Target, an integrase from Planctomycetota (possibly a single domain of it): MKKHEWREKTEDGGVRLVTATRHAGKWALQSRLKSEMEWTKFPTIPLEDLEALREVIWNKYQRSRVPHGHVLEIDQLIERAKN

Starting antibody Fv: VH: EVKLHQSGAELVNPGASVKISCKAPGYTFTDNVIEWVKQRPGHGLEWIGEILLSSGLTNYNEKFKDKATFTADTSSNTAYMQLSSLTSDDSAVYYCAKLSLKYWGQGTTVTVSS VL: DIELTQSPSSMYASLGERVTITCKASQDIKKFLNWFQQKPGKSPKTLIYHASTLADGVPSRFSGSGSGQDYSLIISSLEFEDMGIYYCLQNRRTPSTFGGGTKLELK

Folding the sequences together gives this model.
């Protein structure tokens, strides 16, 4: 199981913490505002979060920390989300 | 060292199909993503798509979705691209590549005759 | 699709000259840009990946720079073996797309 974490600045100046996990070829994402205690799970990962995840995964792939196939999986999800 | 070996040149008739093979080195086949690229004089390079050899999972450039079909044989670590309904526009050199186009096969020339 | 506009389309340069080739993307590609060299009759060879990272075995006279939409490949001192066609490629978004190429010829 692979776990990927990053954080983003929100438009109102807050911080959003994001965690993505991969299990058995399926990707799951959850996020939380740093000011809050509970995580929000996303049954369908939003396109903007998929694009952020791709950047994280690509950088790890370039450093040999994840396989190329993970990038391909994310790119498939991105193409589906563009409907 | 990564060497990709492609099948030889093809001379084919319009309307036919051709299948090009690309063999990757045999020791690391759990994460072999093979990408395919078309090169024609005057049209530059075009990315056709990619296939994950271990699962057969594919991504196609929409431009080629009705032209190219990718398959894989994981036991031989070989990717295949079939081109269908050939026209003169399909005459080109076709490359397979690996690791985000870092390593390239030698190219396969397809010539569609009249 | 993301378009890459490569400039110039061809050029002549002398040995020892500094050469700059540019690649402009139609949108921000966040340094997901590679540079390739292709010699006549040969497969493309990777020079630079992720805008500025030199590939293994590539001479240090090659370098890459840029961000956002604007990227450059630089050859600090041109050598005879550098003749060929240079391509940029973005892999920010599927489908990956190539620039139109730059043919580099020695005077």
């Amino acid at each position: 199981m692979k776990k990927h974490e990053w954080r983003e600045k929100t438009e109102d100046g807050g911080v959003r913490l994001v965690t993505a996990t991969r299990h058995a070829g399926k990707w799951a994402l959850q996020s939380r505002l740093k000011s809050e205690m509970e995580w929000t799970k996303f049954p369908t990962i939003p396109l903007e979060d998929l694009e952020a995840l791709r950047e994280v995964i690509w950088n790890k792939y370039q450093r040999s920390r994840v396989p190329h196939g993970h990038v391909l999986e994310i790119d498939q999800l991105i193409e589906r989300a563009k409907n | 060292e990564v060497k990709l070996h492609q099948s030889g040149a093809e001379l084919v008739n319009p309307g036919a199909s051709v299948k090009i093979s690309c063999k990757a080195p045999g020791y690391t086949f759990t994460d072999n993503v093979i990408e395919w690229v078309k090169q024609r004089p005057g049209h530059g390079l075009e990315w056709i798509g990619e296939i994950l050899l271990s699962s057969g999972l594919t991504n196609y450039n929409e431009k080629f979705k009705d032209k190219a079909t990718f398959t894989a044989d994981t036991s031989s670590n070989t990717a295949y691209m079939q081109l269908s309904s050939l026209t003169s526009d399909d005459s080109a050199v076709y490359y397979c590549a690996k690791l985000s186009l870092k390593y390239w096969g030698q190219g396969t020339t397809v010539t569609v005759s009249s | 699709d993301i378009e890459l506009t490569q400039s110039p389309s061809s050029m002549y340069a002398s040995l020892g000259e500094r050469v700059t080739i540019t690649c402009k993307a139609s949108q921000d590609i966040k340094k997901f840009l590679n540079w390739f060299q292709q010699k006549p009759g040969k497969s493309p060879k990777t020079l630079i990946y992720h805008a500025s990272t030199l590939a293994d075995g590539v001479p240090s006279r090659f370098s890459g720079s840029g961000s956002g939409q604007d990227y450059s490949l630089i050859i600090s001192s041109l050598e005879f073996e550098d003749m060929g066609i240079y391509y940029c490629l973005q892999n920010r978004r599927t489908p990956s797309t190539f620039g139109g190429g730059t043919k580099l010829e020695l005077k």

The starting Fv sits on a mostly helical surface of the target. Its light chain meets E51, R54, E55 and W58, while its heavy chain reaches W58, Y61, the loop residue P67 and the stretch from H68 to Q76. Antibody residues are marked heavy or light and numbered sequentially along each chain; unmarked residues belong to the target. All structures and effects on binding come from computation, and none has been measured. Each mutant is built on and compared with the template, the best design up to that point.

With heavy L99->D and light N91->Q, predicted affinity rises. In CDR-H3, heavy L99 only grazes Y61 and H68, whereas aspartate hydrogen-bonds to Y61. In CDR-L3, light Q91 keeps its predecessor's backbone hydrogen bond to R54 and its packing on W58. Heavy D31 loses a bond to the G69 backbone. The new polar contact may explain the gain, though neither replacement is tested alone. This mutant becomes the template.

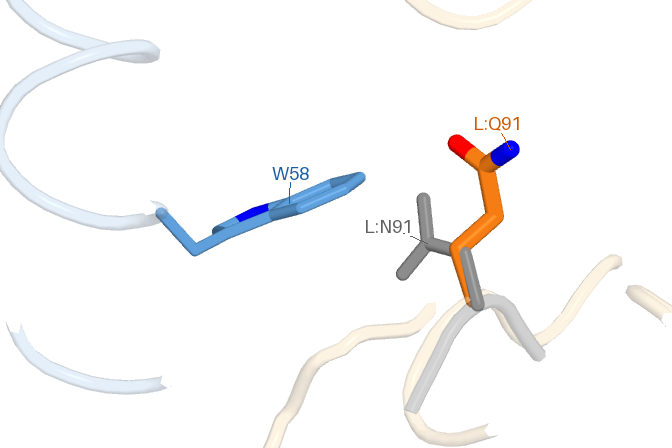
Light N91->Q beside target W58, with the old side chain gray, the new one orange and target residues blue. The close-ups each come from a single predicted structure, whose polar contacts are dashed; the discussion ignores those that don't recur across predictions.

Light K30->R with light R92->Y scores about level with the template, which is retained. Arginine at light 30, in CDR-L1, reproduces the lysine's packing and salt bridge with E55. Light Y92 gives up the arginine's salt bridge to E55 and bonds to R54 through its backbone. Light R93 gains packing on E51 but nears the positive R54, so gains and losses may cancel.

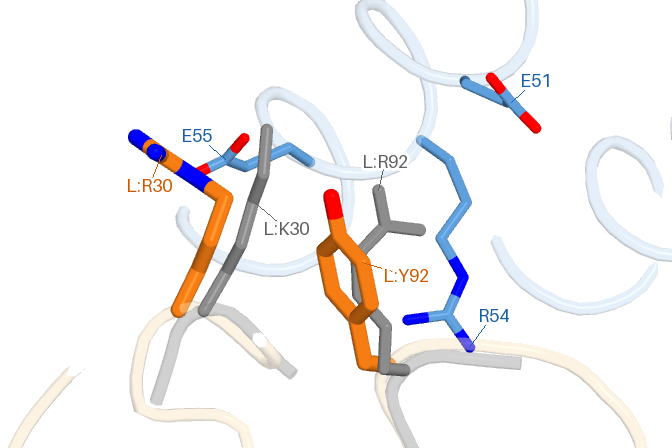
Light R92->Y and light K30->R with target E51, R54 and E55.

The combination of heavy V33->L, heavy L57->D, heavy D99->S and light R92->T is strongly disfavored by the calculation. In the template, heavy V33 rests on H68 and L72, heavy L57 covers L72, E73 and Q76, heavy D99 bonds to Y61 and light R92 pairs with E55. The mutant has no reliable docked position. Putting a carboxylate near hydrophobic L72 and acidic E73 is one plausible cost among several.

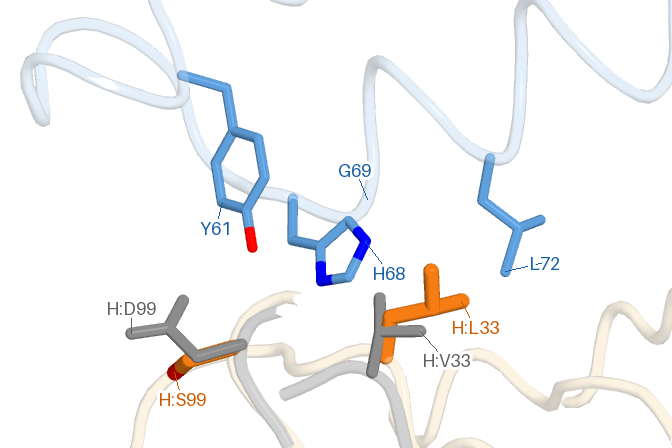
Heavy V33->L and heavy D99->S, overlaid on the template's pose, with target Y61, H68, G69 and L72.

When heavy D31->I is paired with heavy D99->F, the modelled interaction gets much weaker. Heavy D31, in CDR-H1, lies against P67, and heavy D99 bonds to Y61. Neither hydrophobic replacement can form side-chain hydrogen bonds, which may matter, but the complex is too uncertain to show new contacts.

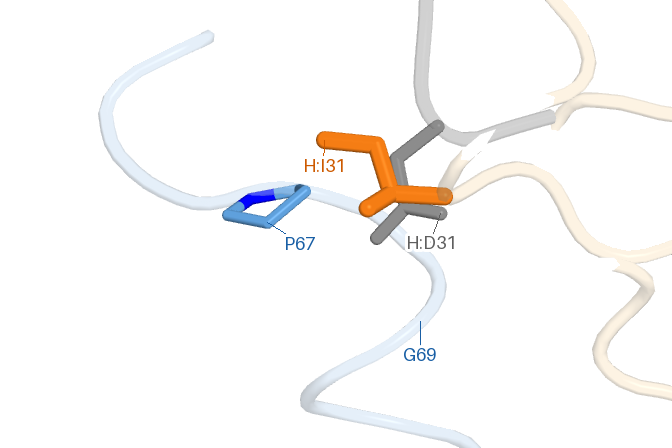
Heavy D31->I near target P67 and G69.

Heavy T30->D leaves predicted affinity essentially unchanged. Neither side chain at this CDR-H1 position touches the target consistently, so the added charge appears to have no partner. The template keeps its threonine.

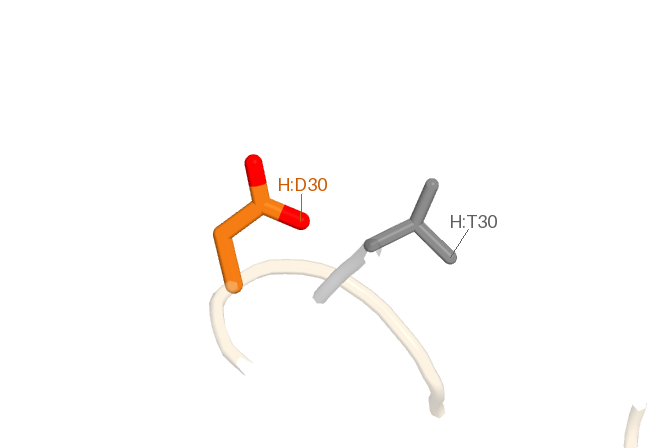
Heavy T30->D, with the old binder overlaid on the new pose and no target residue close enough to draw.

Together, heavy D31->N, heavy E50->R, light F32->N and light R92->L are strongly favored by the calculation. In CDR-H2, heavy E50 holds a negative charge near D75; arginine turns that repulsion into a salt bridge and still packs on L72, although it approaches R54. Light F32 in CDR-L1 lies against E55 and W58, whereas asparagine hydrogen-bonds to W58. Light L92 trades the E55 salt bridge for packing on W58 and a backbone bond to R54. Heavy N31 stays on P67.

Elsewhere, heavy D99 and the heavy S100 backbone lose their bonds to Y61, and light R93 exchanges its salt bridge with E51 for a bond to that residue's backbone. Better charge matching at D75 and a better fit around W58 are likely contributors, but this comparison cannot separate them. All four replacements enter the template.

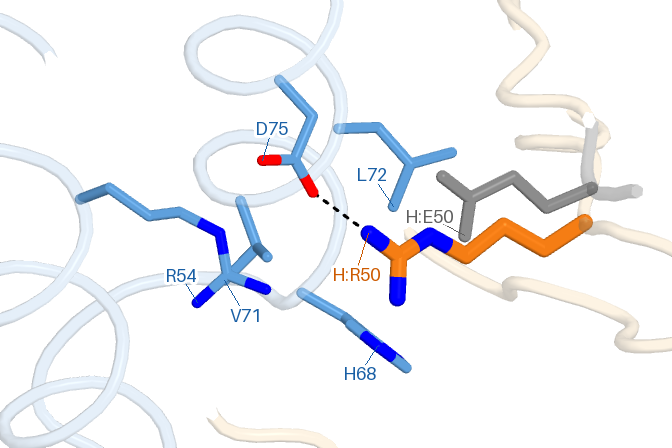
Heavy E50->R among target R54, H68, V71, L72 and D75.

A mutant carrying heavy F29->S, heavy D99->G, light Q91->N and light L92->R scores far below the new template. Light N91 keeps W58 but loses the backbone bond to R54, and light R92 regains the E55 salt bridge at the expense of W58 packing. Heavy 29 makes no consistent contact in either form, and heavy 99 only brushes the target. Hydrogen bonds from heavy N59 to the L72 backbone and from heavy S100 to Y61 disappear. Removing the phenylalanine and introducing a flexible glycine could also unsettle the heavy loops.

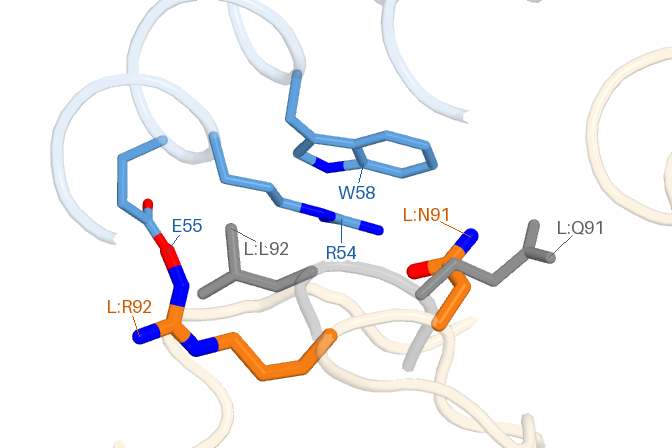
Light L92->R and light Q91->N with target R54, E55 and W58.

With heavy N31->L alone, predicted affinity falls sharply. Leucine packs on P67 just as asparagine does, but heavy N59 and light R93 lose their bonds to the backbones of L72 and E51. The local contact does not explain the drop; a larger, nonpolar side chain here may shift how the whole Fv sits.

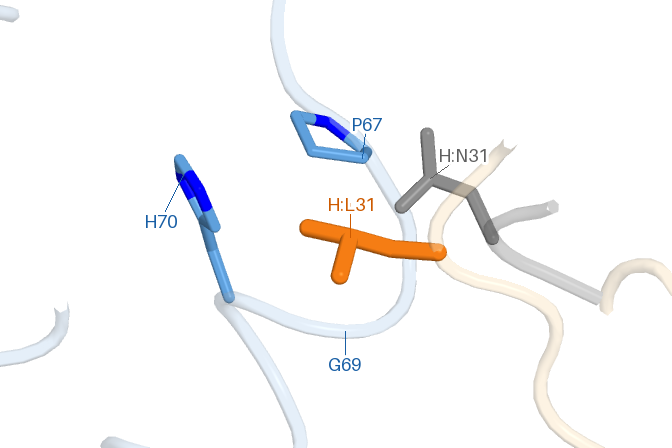
Heavy N31->L near target P67, G69 and H70.

Heavy R50->E, heavy S55->R, light N32->Y and light L92->R together make the modelled interaction much weaker. Heavy E50 again faces the like charge of D75. Light Y32 packs on W58 in place of the hydrogen bond, and light R92 leaves W58 for a salt bridge with E55. Heavy 55, previously without a steady contact, now pairs with E73 but approaches R22, while heavy L57 loses E73 and Q76. The added salt bridges apparently fail to offset the losses.

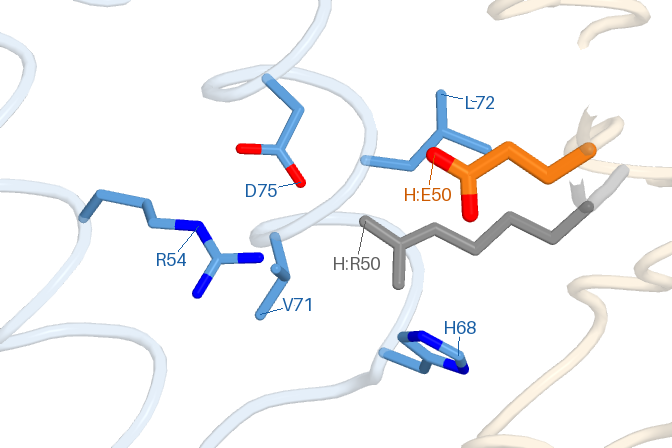
Heavy R50->E among target R54, H68, V71, L72 and D75.

The single reversion light N32->F scores far below the template. The ring packs on E55 and W58, but the hydrogen bond to W58 is gone, as is the packing of light L92 on W58 and heavy V33 on L72. A regained bond from heavy D99 to Y61 does not compensate. This isolates a preference for asparagine, probably because a small amide can bond to the tryptophan while leaving room for light L92.

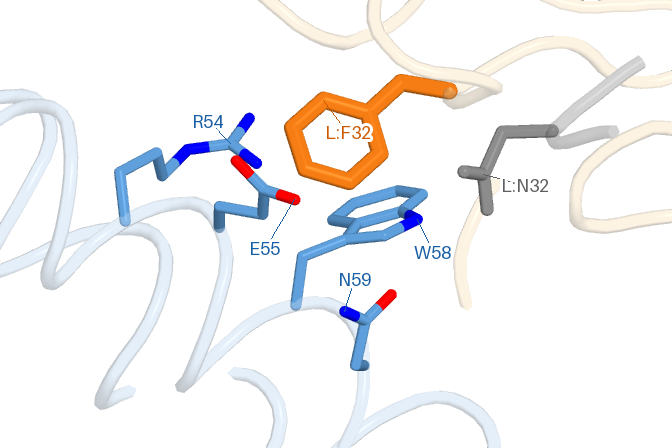
Light N32->F with target R54, E55, W58 and N59.

For heavy S100->D, the calculation is indifferent. Serine at this CDR-H3 position already bonds to Y61. Aspartate keeps that bond, packs on Y61 and adds a bond to Q62, while heavy L52 loses touch with G69. The cost of stripping water from a carboxylate may absorb the benefit, and serine stays.

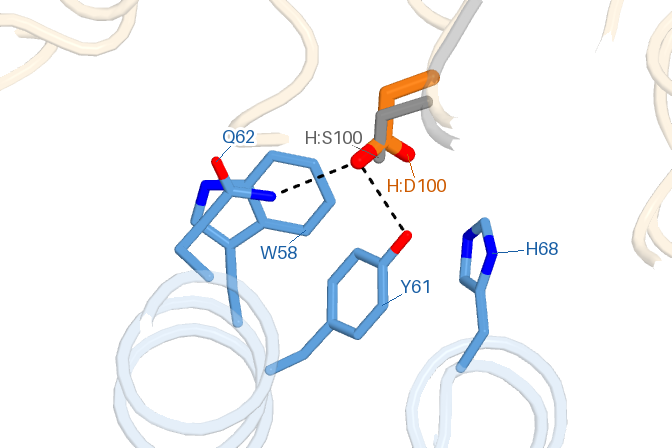
Heavy S100->D with target W58, Y61, Q62 and H68.

Heavy V33->I is strongly disfavored by the calculation. Both CDR-H1 side chains pack on H68 and L72, but heavy N59 loses its bond to the L72 backbone. The contacts only partly account for so large an effect, which suggests little room for an extra carbon.

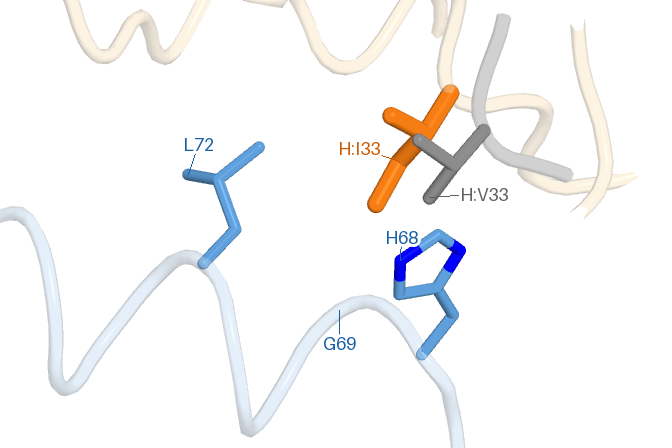
Heavy V33->I against target H68, G69 and L72.

With heavy R50->E and light T94->H, predicted affinity falls. Both positions face D75. Glutamate replaces the salt bridge with repulsion, and histidine in CDR-L3 lies against D75 and E79 without the threonine's hydrogen bond to D75. Heavy N59 gains packing on D75 and Q76. Loss of the polar partners of D75 probably explains the decline, though their shares are unresolved.

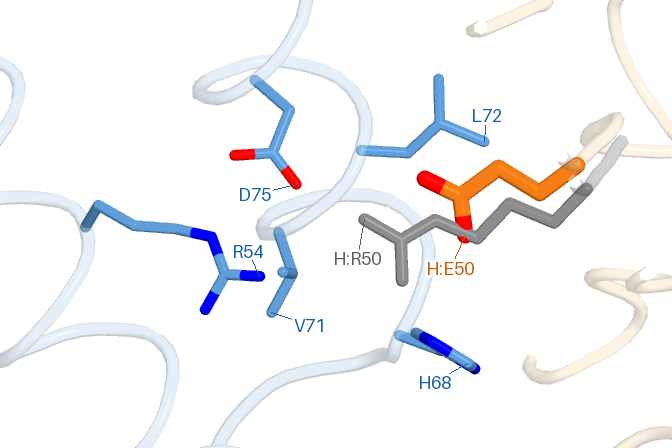
Heavy R50->E with target R54, H68, V71, L72 and D75.

Combining heavy N31->G, heavy L57->S, light N32->K and light T94->W gives a far weaker modelled interaction. The heavy replacements shrink side chains that pack on P67 and on L72, E73 and Q76. The light replacements put larger groups where the template hydrogen-bonds to W58 and D75. No dependable binding arrangement emerges, so the loss cannot be traced to one site.

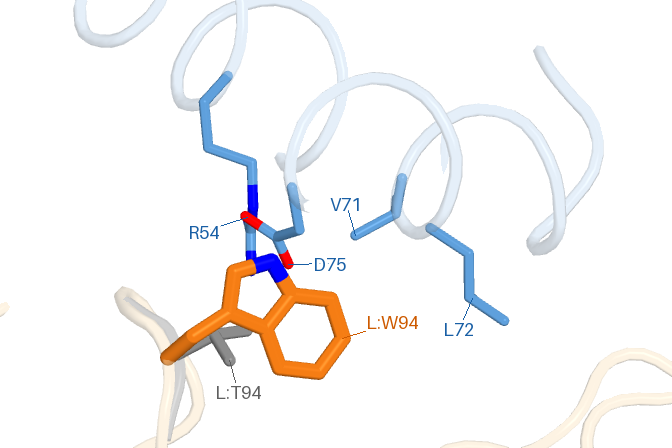
Light T94->W, overlaid on the template's pose, with target R54, V71, L72 and D75.

Heavy N31->D scores above the template. Asparagine only packs on P67, whereas aspartate also packs on H68 and hydrogen-bonds to the backbones of H68 and G69. Heavy L52 loses its contact with G69. The carboxylate plausibly accepts bonds from exposed backbone NH groups where the helix begins. This reversion is carried forward.

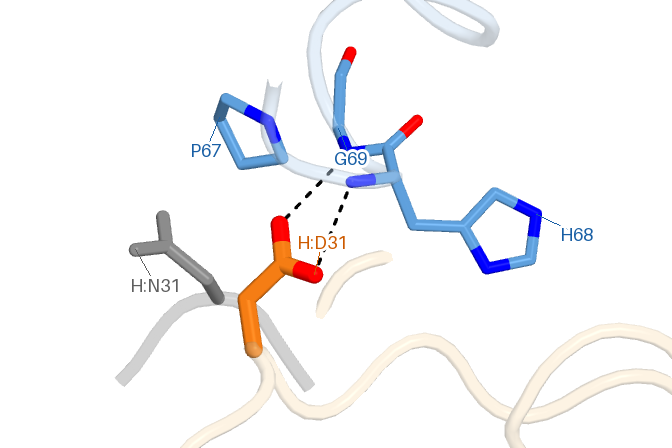
Heavy N31->D with target P67, H68 and G69.

That mutant is the best design overall. It scores far above the start, has a confidently modelled interface, and differs by heavy E50->R, heavy L99->D, light F32->N, light N91->Q and light R92->L.

Final Fv: VH: EVKLHQSGAELVNPGASVKISCKAPGYTFTDNVIEWVKQRPGHGLEWIGRILLSSGLTNYNEKFKDKATFTADTSSNTAYMQLSSLTSDDSAVYYCAKDSLKYWGQGTTVTVSS VL: DIELTQSPSSMYASLGERVTITCKASQDIKKNLNWFQQKPGKSPKTLIYHASTLADGVPSRFSGSGSGQDYSLIISSLEFEDMGIYYCLQQLRTPSTFGGGTKLELK

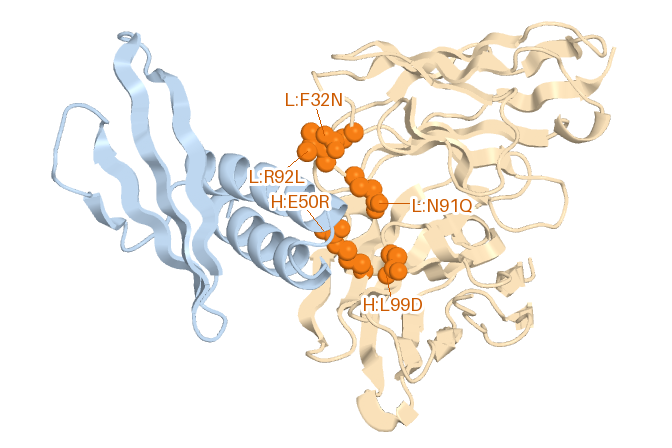
The final complex, with the target pale blue, the binder pale orange and side chains that differ from the start as orange spheres.

On this target, the predictions favor small, closely fitted side chains at three individually tested positions: aspartate at heavy 31 for the H68 and G69 backbone, valine at heavy 33 against H68 and L72, and asparagine at light 32 for W58. Evidence from combined replacements also supports a positive heavy R50 and a hydrogen-bonding light T94 at D75, a hydrophobic heavy L57 over L72, and light Q91 and light L92 packed on W58 with their backbones bonded to R54. Serine or aspartate at heavy 100 serves Y61 about equally. The predictions argue against bulky hydrophobic residues at heavy 31, enlarging heavy 33, an aromatic ring at light 32 and a negative charge facing D75. Extra contacts are not necessarily predicted to help, especially when they displace those around W58, L72 and D75.